# Substitutions in an antibody Fv directed at a helix-turn-helix protein

The target is a helix-turn-helix protein, possibly one domain of a longer chain. Its site spans helices and adjoining loops, combining a hydrophobic patch with a cluster of charges.

Target sequence: MTSKELIKTLMTEHDITNAEMAKTLGITQAALWDRLNPKKSDNTTVAKLGDMLSVMGYKIMVVPDETPIPEGGYEVGQTDMVG

Starting Fv: VH: EVQLVESGGGLVQPGGSLRLSCAASGFTFSNSDMNWVRQAPGKGLEWVGEIFSKKDSYTTHYAESVKGRFTISRDDSKNSLYLQMNSLKTEDTAVYYCARLGPADSEYDDEDANLSPWGQGTTVTVSS VL: DIVMTQTPLSLSVTPGQPASISCKSSQSVELAPGLAYLNWVLQKPGQSPQRLIYEGSDRDSGVPDRFSGSGSGTDFTLKISRVEAEDVGVYYCMQGYSDDTFGQGTKLEIK

Co-folded model of the target and the binder:
């Protein structure tokens, strides 16, 4: 799951609009629009991802690879590394 | 004052080439994704293509009707957008606008980031 | 490509009466709640296009509040609560979710 896909999923589940997210983050709606643009590469920084997730009550954790995903948790950024 | 000014239009024969320019001022061009849009006489608006800003590696996209014949480029040091048109057809006859259709990547300047300027257009006529 | 279909293609309206323009997309142009890559653009006679509405419902600066945009997913509507003479022109919806495309345009005239 990419960072953009995760943010889209969580905003939909929590009924959080682009305007509400941007206001809480203290950024322009245009900047948030650009971060979420499906035509662009998923190159969101860890800091920016963490800020958006915290608006929805989520945090980023770094764990050993064998650690099971907790209930209600998500795994990010590894969809194309299998090989 | 926010402006986009197109130039380079003219009369050209089918199979010919033409290069359009667009000069930008009054907004942050280098952070902007830029577009070409055309309007044939008496017809609606048709998107031609886009070029992203440097942040997105200047990636380009084109309408299927012009792909392989048209090339969009930009020079951020000159605040300029270009459209190279090759293998022109009579159906390419139109007024060509440069425009910012989407917002710019400006986290803290909402006024600049939300601008959607259009130029006055430059006319291209492809005729025998 | 996402096809944008506008209805009606032409409107003739008595001044002071409302107008409504529908825009339907062949696929959803909404990425997230309140993030619709859908704009409304007006081209007045003899002028360049200008944006009126962005993100489906947000008015640009200087656009009168008699203009309102609504809708989600694939179905969007532009409403003018009371048409004035200065509102004449061609209205286009435009999506930016995938390679930008415009609707056919709706010509608004005063009856």
């Amino acid at each position: 799951m990419t960072s953009k896909e995760l943010i889209k999923t969580l905003m939909t589940e929590h009924d959080i609009t682009n305007a509400e997210m941007a206001k809480t983050l203290g950024i322009t709606q245009a900047a948030l629009w650009d971060r979420l643009n499906p035509k662009k590469s998923d190159n969101t920084t860890v800091a920016k991802l963490g800020d958006m997730l915290s608006v929805m009550g989520y945090k980023i954790m770094v764990v050993p690879d064998e650690t099971p995903i907790p209930e209600g948790g998500y795994e990010v950024g590894q969809t194309d590394m299998v090989g | 004052e926010v402006q986009l000014v197109e130039s380079g239009g003219g009369l050209v024969q089918p199979g010919g080439s033409l290069r359009l320019s667009c000069a930008a001022s009054g907004f942050t061009f280098s952070n902007s994704d830029m577009n070409w849009v055309r309007q044939a006489p008496g017809k609606g608006l048709e998107w031609v293509g886009e070029i992203f800003s440097k942040k997105d590696s200047y990636t380009t996209h084109y309408a299927e009707s012009v792909k392989g014949r048209f090339t969009i480029s930009r020079d951020d040091s000159k605040n300029s957008l270009y459209l190279q048109m090759n293998s022109l057809k009579t159906e390419d006859t139109a007024v060509y606008y440069c425009a910012r259709l989407g917002p710019a990547d400006s986290e803290y300047d909402d006024e600049d980031a939300n601008l959607s300027p259009w130029g006055q257009g430059t006319t291209v006529t492809v005729s025998s | 490509d996402i096809v944008m279909t506008q209805t009606p293609l032409s409107l003739s309206v008595t001044p002071g009466q409302p107008a409504s323009i529908s825009c339907k997309s062949s696929q959803s142009v909404e990425l997230a709640p309140g993030l619709a890559y859908l704009n409304w653009v007006l081209q007045k006679p003899g002028q360049s296009p200008q944006r009126l509405i962005y993100e489906g419902s947000d008015r640009d600066s200087g656009v009168p509040d008699r203009f309102s945009g609504s809708g989600s997913g694939t179905d969007f509507t532009l409403k003018i609560s009371r048409v004035e003479a200065e509102d004449v022109g061609v209205y286009y919806c435009m999506q930016g979710y995938s390679d930008d495309t415009f609707g056919q345009g709706t010509k608004l005239e005063i009856k």

Every structure and outcome described here is computed, and none rests on measurement. The prefixes H: and L: mark the binder's heavy and light chains, and unprefixed residues belong to the target. Numbering is sequential along each chain and follows no antibody scheme.

Initially, CDR-L1 lies against M11, N18, W33 and L36, while CDR-H3 runs along T28 to R35. Acidic binder residues pair with K39 and K40. Each variant is made from, and compared with, the working design, meaning the best design so far.

## 1. H:K55N + L:G96Q

H:K55 in CDR-H2 forms a salt bridge with D34 but sits near the like charge of K40. L:G96 in CDR-L3 only grazes K39. In this variant, predicted recognition of the target is about equal to that of the starting design, which is retained.

H:N55 has only marginal contact with N43, L:Q96 rests against W33, and H:S106 loses a backbone hydrogen bond to T28. Gains and losses may cancel.

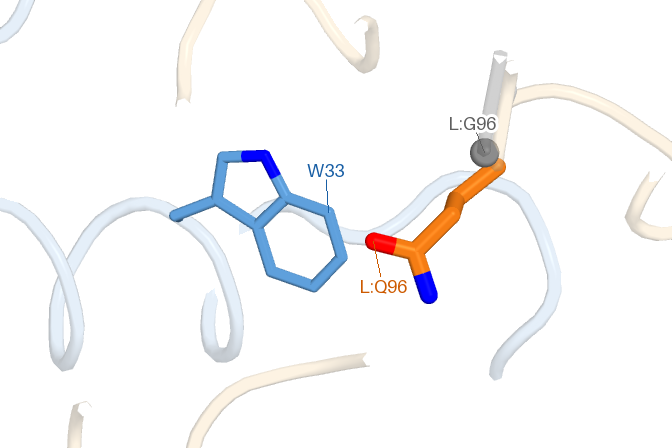
L:G96Q is shown beside W33, with the old side chain gray, the new one orange and target residues blue. Throughout, dashed lines are the polar contacts of just the one model drawn; the text counts only contacts that most of the models share.

## 2. H:N114Y

H:N114 in CDR-H3 scarcely reaches A30. With tyrosine here, the complex is expected to form about as readily, and the substitution is not kept.

The tyrosine lies against Q29 and A30 and hydrogen-bonds to the A30 backbone. H:D110 loses contact with T28, which may offset the gain.

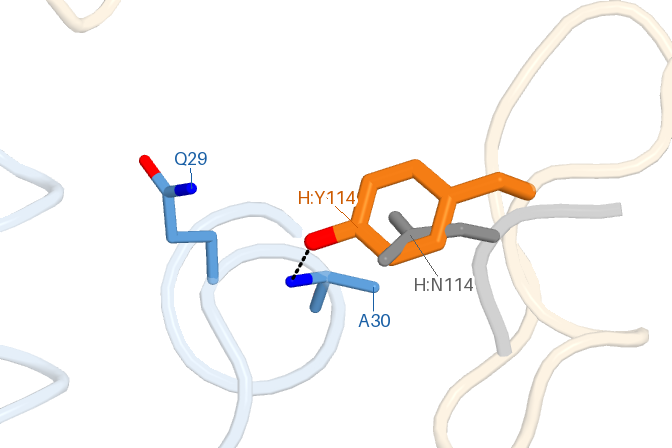
H:N114Y is shown with Q29 and A30.

## 3. L:G96L

L:G96, which lacks a side chain and only brushes K39, becomes leucine. The variant's affinity is estimated to be higher than that of the working design, which it replaces.

L:L96 packs against W33, and H:E107 gains contact with I27. Covering the indole ring with a nonpolar side chain is the likely benefit. Glutamine also reaches W33 in variant 1, but its amide may cost more to bury, although the second substitution there blurs the comparison.

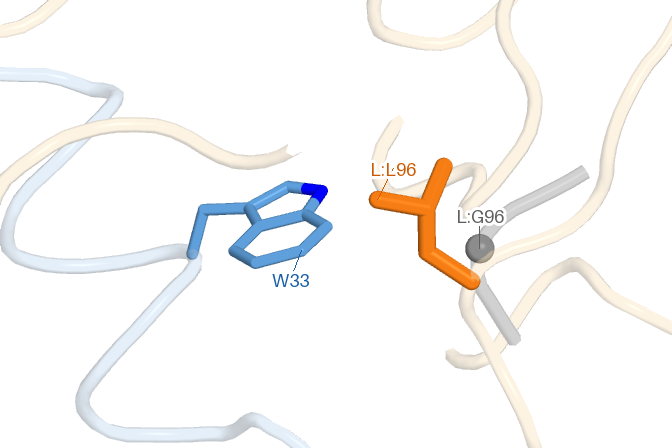
L:G96L is shown with W33.

## 4. H:N114Y

Tyrosine again replaces H:N114, still at the fringe of A30, now with L:L96 present. The working design is predicted to be roughly matched as a binder and stays in place.

H:Y114 contacts A30 and hydrogen-bonds to the backbones of Q29 and A30, while H:D110 again leaves T28. The new bonds may do little more than replace bonds to water.

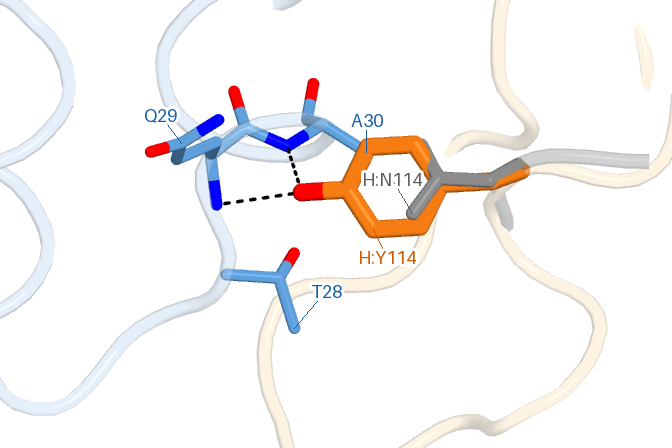
H:N114Y is shown with T28, Q29 and A30.

## 5. H:D105S + H:Y108E + H:N114Y

All three positions lie in CDR-H3. H:D105 is close to the like-charged D34, H:Y108 skims G26 and T28, and H:N114 skims A30. According to the model, the combination likely enhances binding, and all three substitutions are carried forward.

H:S105 lightly touches D34 and K40, H:E108 has no stable contact, and H:Y114 packs against A30 and bonds to its backbone. H:S106 and H:E107 lose their backbone bonds to T28, and H:E107 leaves I27. Since the tyrosine alone changes little, relief of repulsion from D34 is a plausible cause, though it is not isolated.

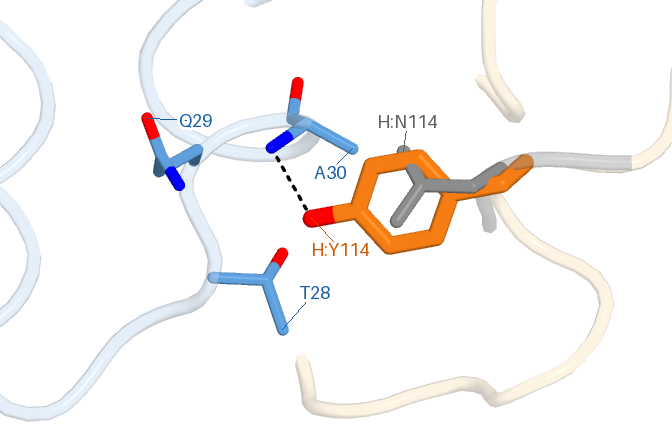
H:N114Y, one of the three substitutions, is shown with T28, Q29 and A30.

## 6. H:D33N + H:S106L

H:D33 in CDR-H1 pairs with K40 despite lying near D34, and H:S106 in CDR-H3 grazes A31. Predicted recognition is far poorer in this variant than in the working design.

H:N33 hydrogen-bonds to D34 but cannot form the salt bridge. H:L106 still hardly meets A31, and H:Y114 loses its bond to A30. The K40 pairing may outweigh the nearby repulsion, although a poorly buried leucine could also contribute.

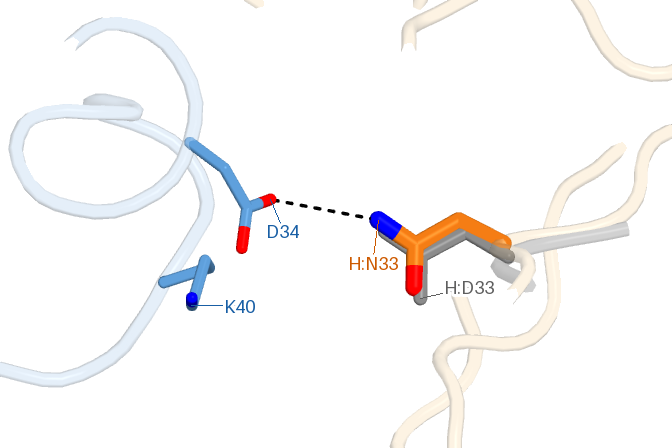
H:D33N is shown with D34 and K40.

## 7. L:P33L + L:G34L + L:D100I

In CDR-L1, L:P33 nestles against M11, T12, I16 and T17 and shares a backbone hydrogen bond with N18, which L:G34 just reaches. L:D100 in CDR-L3 pairs with K39. After these substitutions, the complex is expected to form much less readily, and none is kept.

L:L33 retains only glancing contacts, L:L34 meets T17, and L:I100 forfeits the salt bridge. L:A36 also loses a backbone bond to W33. A poorer loop fit and the lost charge pair probably both count.

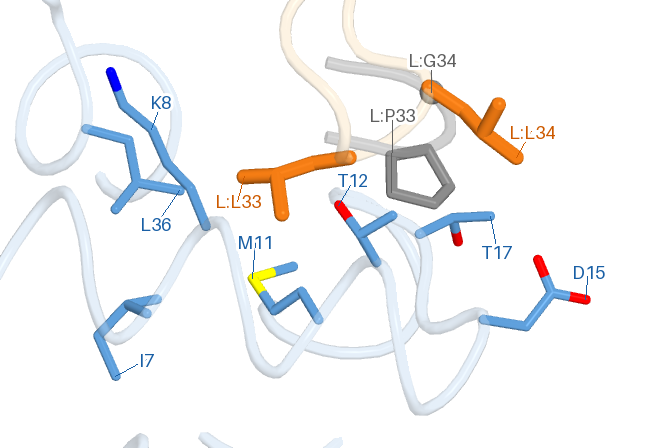
L:P33L + L:G34L is shown with nearby target residues, including M11, T12 and T17.

## 8. H:S105G

H:S105, in light contact with D34 and K40, becomes glycine. The estimated affinity is lower than that of the working design, so serine stays.

H:G105 still grazes D34, and the contacts do not explain the decline. Added loop flexibility is one possibility.

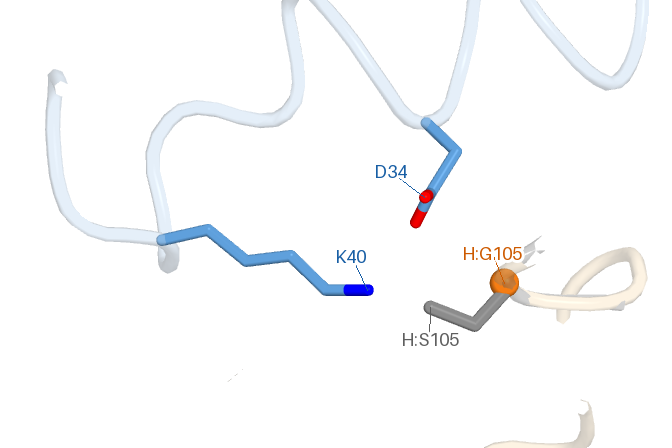
H:S105G is shown with D34 and K40.

## 9. H:A104E + H:E107H

In CDR-H3, H:A104 brushes D34, while H:E107 forms salt bridges with R35 and K48. If both substitutions are made, the working design is predicted to remain the better binder.

H:E104 presses against D34, and H:H107 loses both bridges, merely skimming A31. H:E108 gains I27, but H:P103 leaves A30 and L:A36 loses its bond to W33. An acid placed beside D34 may be costly, though its effect cannot be separated from that of the histidine.

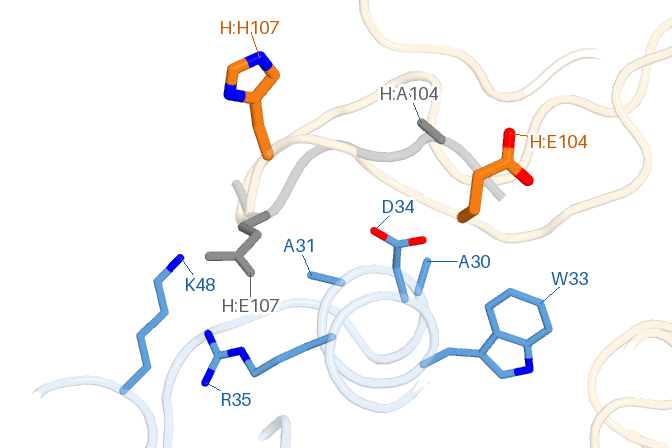
H:A104E + H:E107H is shown with surrounding target residues, including D34, R35 and K48.

## 10. L:L35F

L:L35 in CDR-L1 sits against N18, W33 and L36. The model indicates that phenylalanine likely diminishes binding, so leucine is retained.

The ring keeps those neighbours and adds M11 and L32. However, L:P33 loses T17 and its bond to N18, and L:A36 loses its bond to W33. The extra bulk apparently displaces the loop, trading backbone hydrogen bonds for side-chain contact.

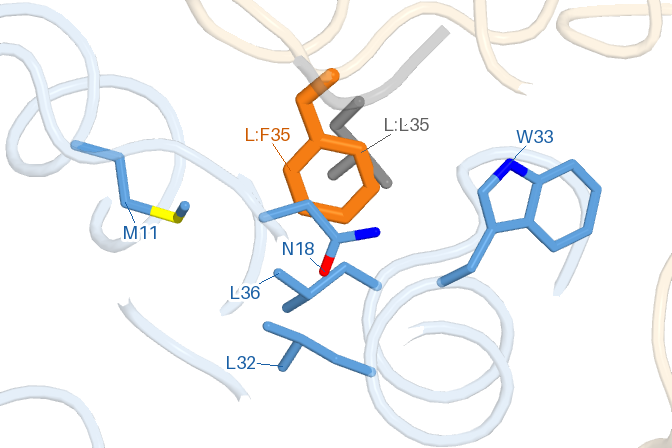
L:L35F is shown with M11, N18, L32, W33 and L36.

## 11. H:S105D + H:E107D

H:S105 lies at the edge of D34 and K40, and H:E107 pairs with R35 and K48. With aspartate at both positions, computed recognition is poorer than in the working design.

H:D105 gains a salt bridge with K40 but crowds the like-charged D34. The shorter H:D107 keeps K48 and loses R35, while L:Y37 gains a bond to the L36 backbone. Renewed repulsion from D34 would be consistent with variant 5.

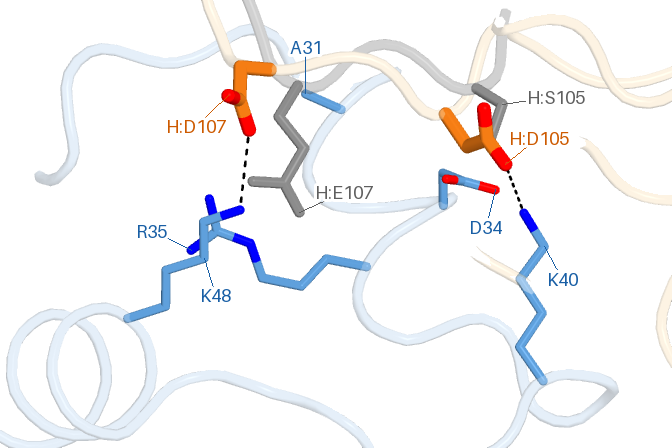
H:S105D + H:E107D is shown with A31, D34, R35, K40 and K48.

## 12. L:P33K

Lysine replaces L:P33, which contacts M11, T12, I16 and T17 and bonds to N18. The complex is predicted to form less readily, and proline stays.

L:K33 keeps T17 and the N18 bond and adds a salt bridge with D15, while L:Y37 gains a bond to the L36 backbone. Packing against M11, T12 and I16 disappears. A surface charge pair seems a poor exchange for the compact fit of proline.

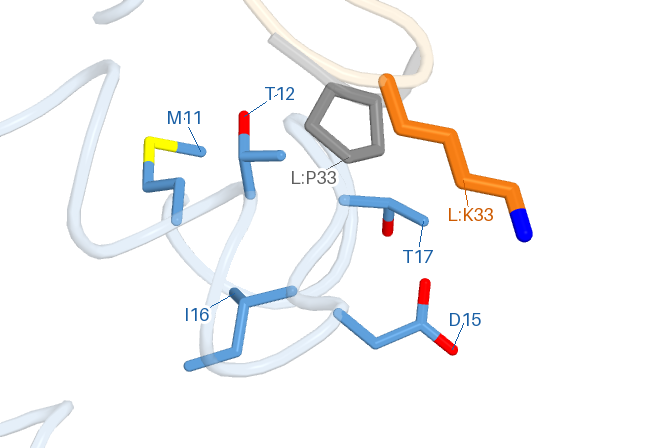
L:P33K is shown with M11, T12, D15, I16 and T17.

## 13. H:E50V + H:Y114R + L:Y37S

H:E50 in CDR-H2 pairs with K39, and H:Y114 engages A30. L:Y37 in CDR-L1 lies against W33, N37 and P38 and hydrogen-bonds to the backbones of the first two. Against this variant, the working design is expected to remain by far the better binder.

H:V50 and H:R114 make no lasting contact, and L:S37 offers only a hydrogen bond to W33. Other CDR-L1 residues lose K8, T17 and L36, although new contacts arise at T28, W33 and D34. Weakening several anchors at once probably explains the size of the drop.

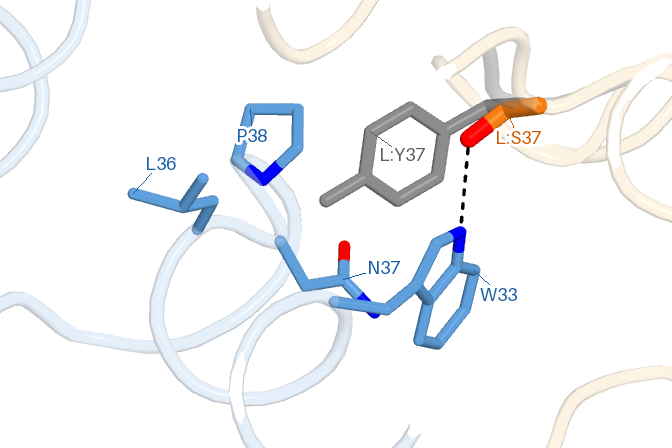
L:Y37S is shown with W33, L36, N37 and P38.

## 14. H:P103L + L:L31Y

H:P103 in CDR-H3 rests on A30 and W33, and L:L31 in CDR-L1 on K8 and L36. In the model, this pair likely enhances binding, and the variant becomes the working design.

H:L103 keeps the same partners. L:Y31 extends across K4, K8 and P38, with hydrogen bonds involving backbone atoms at the K4 and K8 contacts. H:S105 settles against D34 and L:E55 bonds to Q29, though L:A36 loses its bond to W33. The tyrosine's reach and the leucine's fit may each contribute.

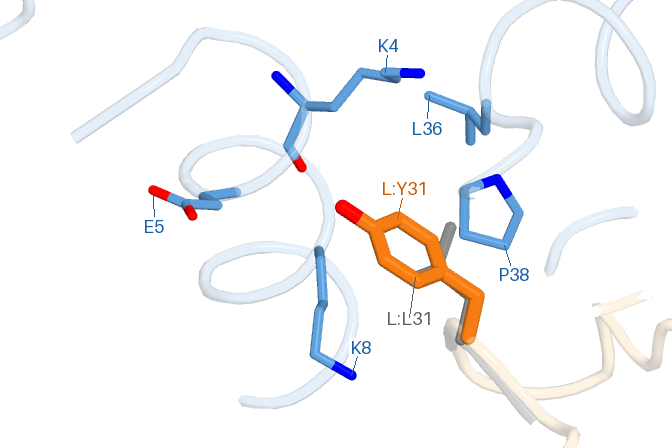
L:L31Y is shown with K4, E5, K8, L36 and P38.

## 15. H:L103P + H:S105D

H:L103, against A30 and W33, and H:S105, against D34, revert to their starting residues. Predicted recognition is poorer than in the working design, so neither reversion is kept.

Proline meets the same partners, and H:D105 again pairs with K40 while lying near D34. L:Y31 gains L36, but L:E55 loses its bond to Q29. Repulsion from D34 is again a plausible cause, with a possible contribution from proline.

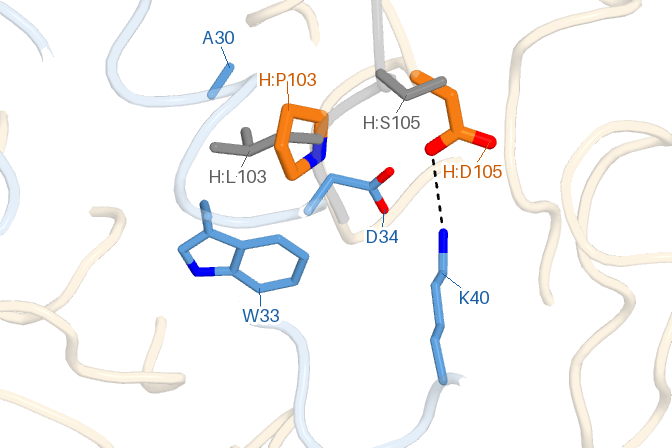
H:L103P + H:S105D is shown with A30, W33, D34 and K40.

## 16. H:E107V + L:E55K

H:E107 now pairs with R35 alone. L:E55 in CDR-L2 hydrogen-bonds to N18 and Q29 and lies against W33. The variant's affinity is estimated to be close to that of the working design, which is retained.

H:V107 only grazes T28, and L:K55 keeps Q29 and W33 but not N18. L:Y31 gains L36, while H:F52 loses K39. The R35 bridge appears dispensable here, unless the two substitutions compensate for each other.

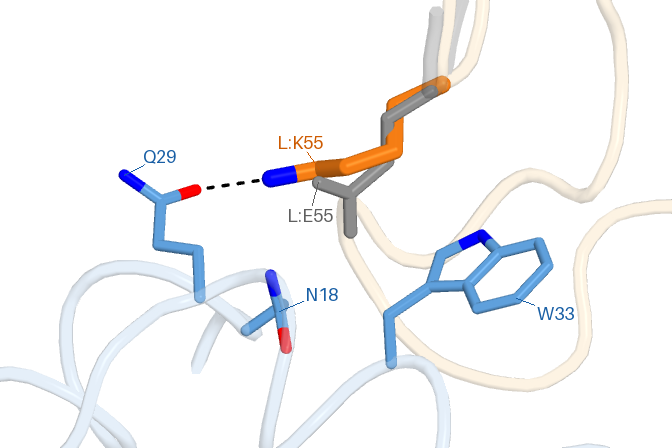
L:E55K is shown with N18, Q29 and W33.

## 17. H:K55N + L:Y37S + L:L96K

H:K55 pairs with D34 near K40, L:Y37 engages W33, N37 and P38, and L:L96 covers W33. With these substitutions, the complex is expected to form far less readily, and the variant is set aside.

The binder cannot be placed reliably on the target, so its new contacts are unknown. Removing two side chains that pack around W33 is a reasonable but unconfirmed explanation.

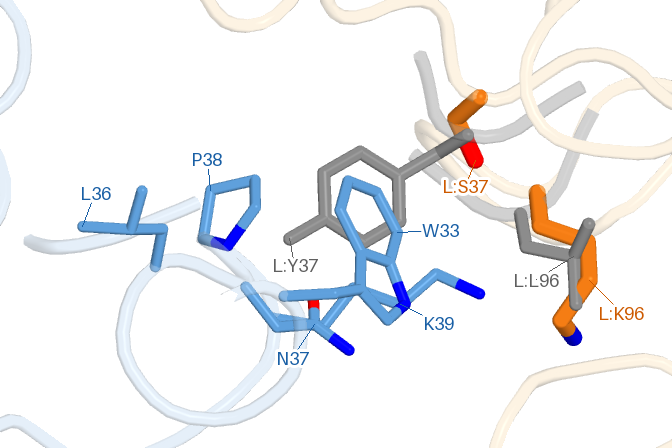
L:Y37S + L:L96K is shown with W33, L36, N37, P38 and K39.

## The resulting design and what the target favors

Variant 14 is the best design overall, carrying H:P103L + H:D105S + H:Y108E + H:N114Y + L:L31Y + L:G96L. It is predicted to bind far better than the starting Fv, and its interface is modelled with confidence.

Final Fv: VH: EVQLVESGGGLVQPGGSLRLSCAASGFTFSNSDMNWVRQAPGKGLEWVGEIFSKKDSYTTHYAESVKGRFTISRDDSKNSLYLQMNSLKTEDTAVYYCARLGLASSEEDDEDAYLSPWGQGTTVTVSS VL: DIVMTQTPLSLSVTPGQPASISCKSSQSVEYAPGLAYLNWVLQKPGQSPQRLIYEGSDRDSGVPDRFSGSGSGTDFTLKISRVEAEDVGVYYCMQLYSDDTFGQGTKLEIK

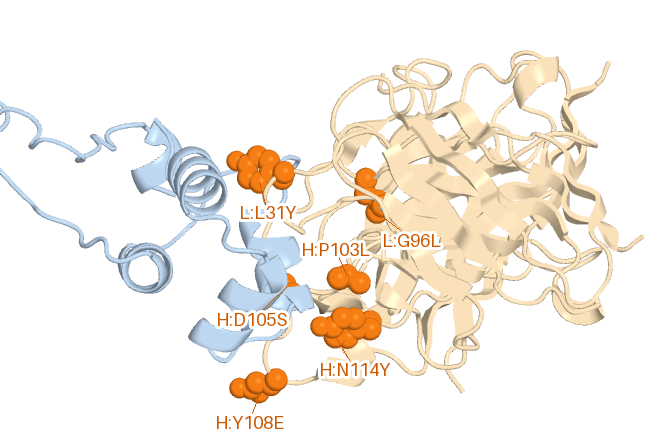
The whole final complex is shown with the target pale blue, the binder pale orange and side chains that differ from the start as orange spheres.

The predictions favor nonpolar and aromatic side chains around W33, supplied by L:L35, L:Y37, L:L96 and H:L103. Of the retained substitutions, only L:G96L shows a benefit on its own. CDR-L1 fares best with compact L:P33 and L:L35, which preserve its backbone bond to N18. L:Y31 and H:Y114 extend the interface with packing and hydrogen bonds, but their support comes only from combinations.

At the charged cluster, the predictions favor keeping H:E50 and L:D100 opposite K39 and H:D33 opposite K40, alongside the unvaried H:F52 and H:D56. Beside D34, small, neutral H:S105 is preferred to glycine and apparently to aspartate. H:E107 and L:E55 tolerate at least one joint replacement.

The predictions argue against adding CDR-H3 acids next to D34, enlarging L:P33 or L:L35, and combinations that shorten L:Y37 or remove the acidic partners of K39 and K40. An added contact is no assurance of stronger predicted binding, especially when it disturbs a loop that already fits.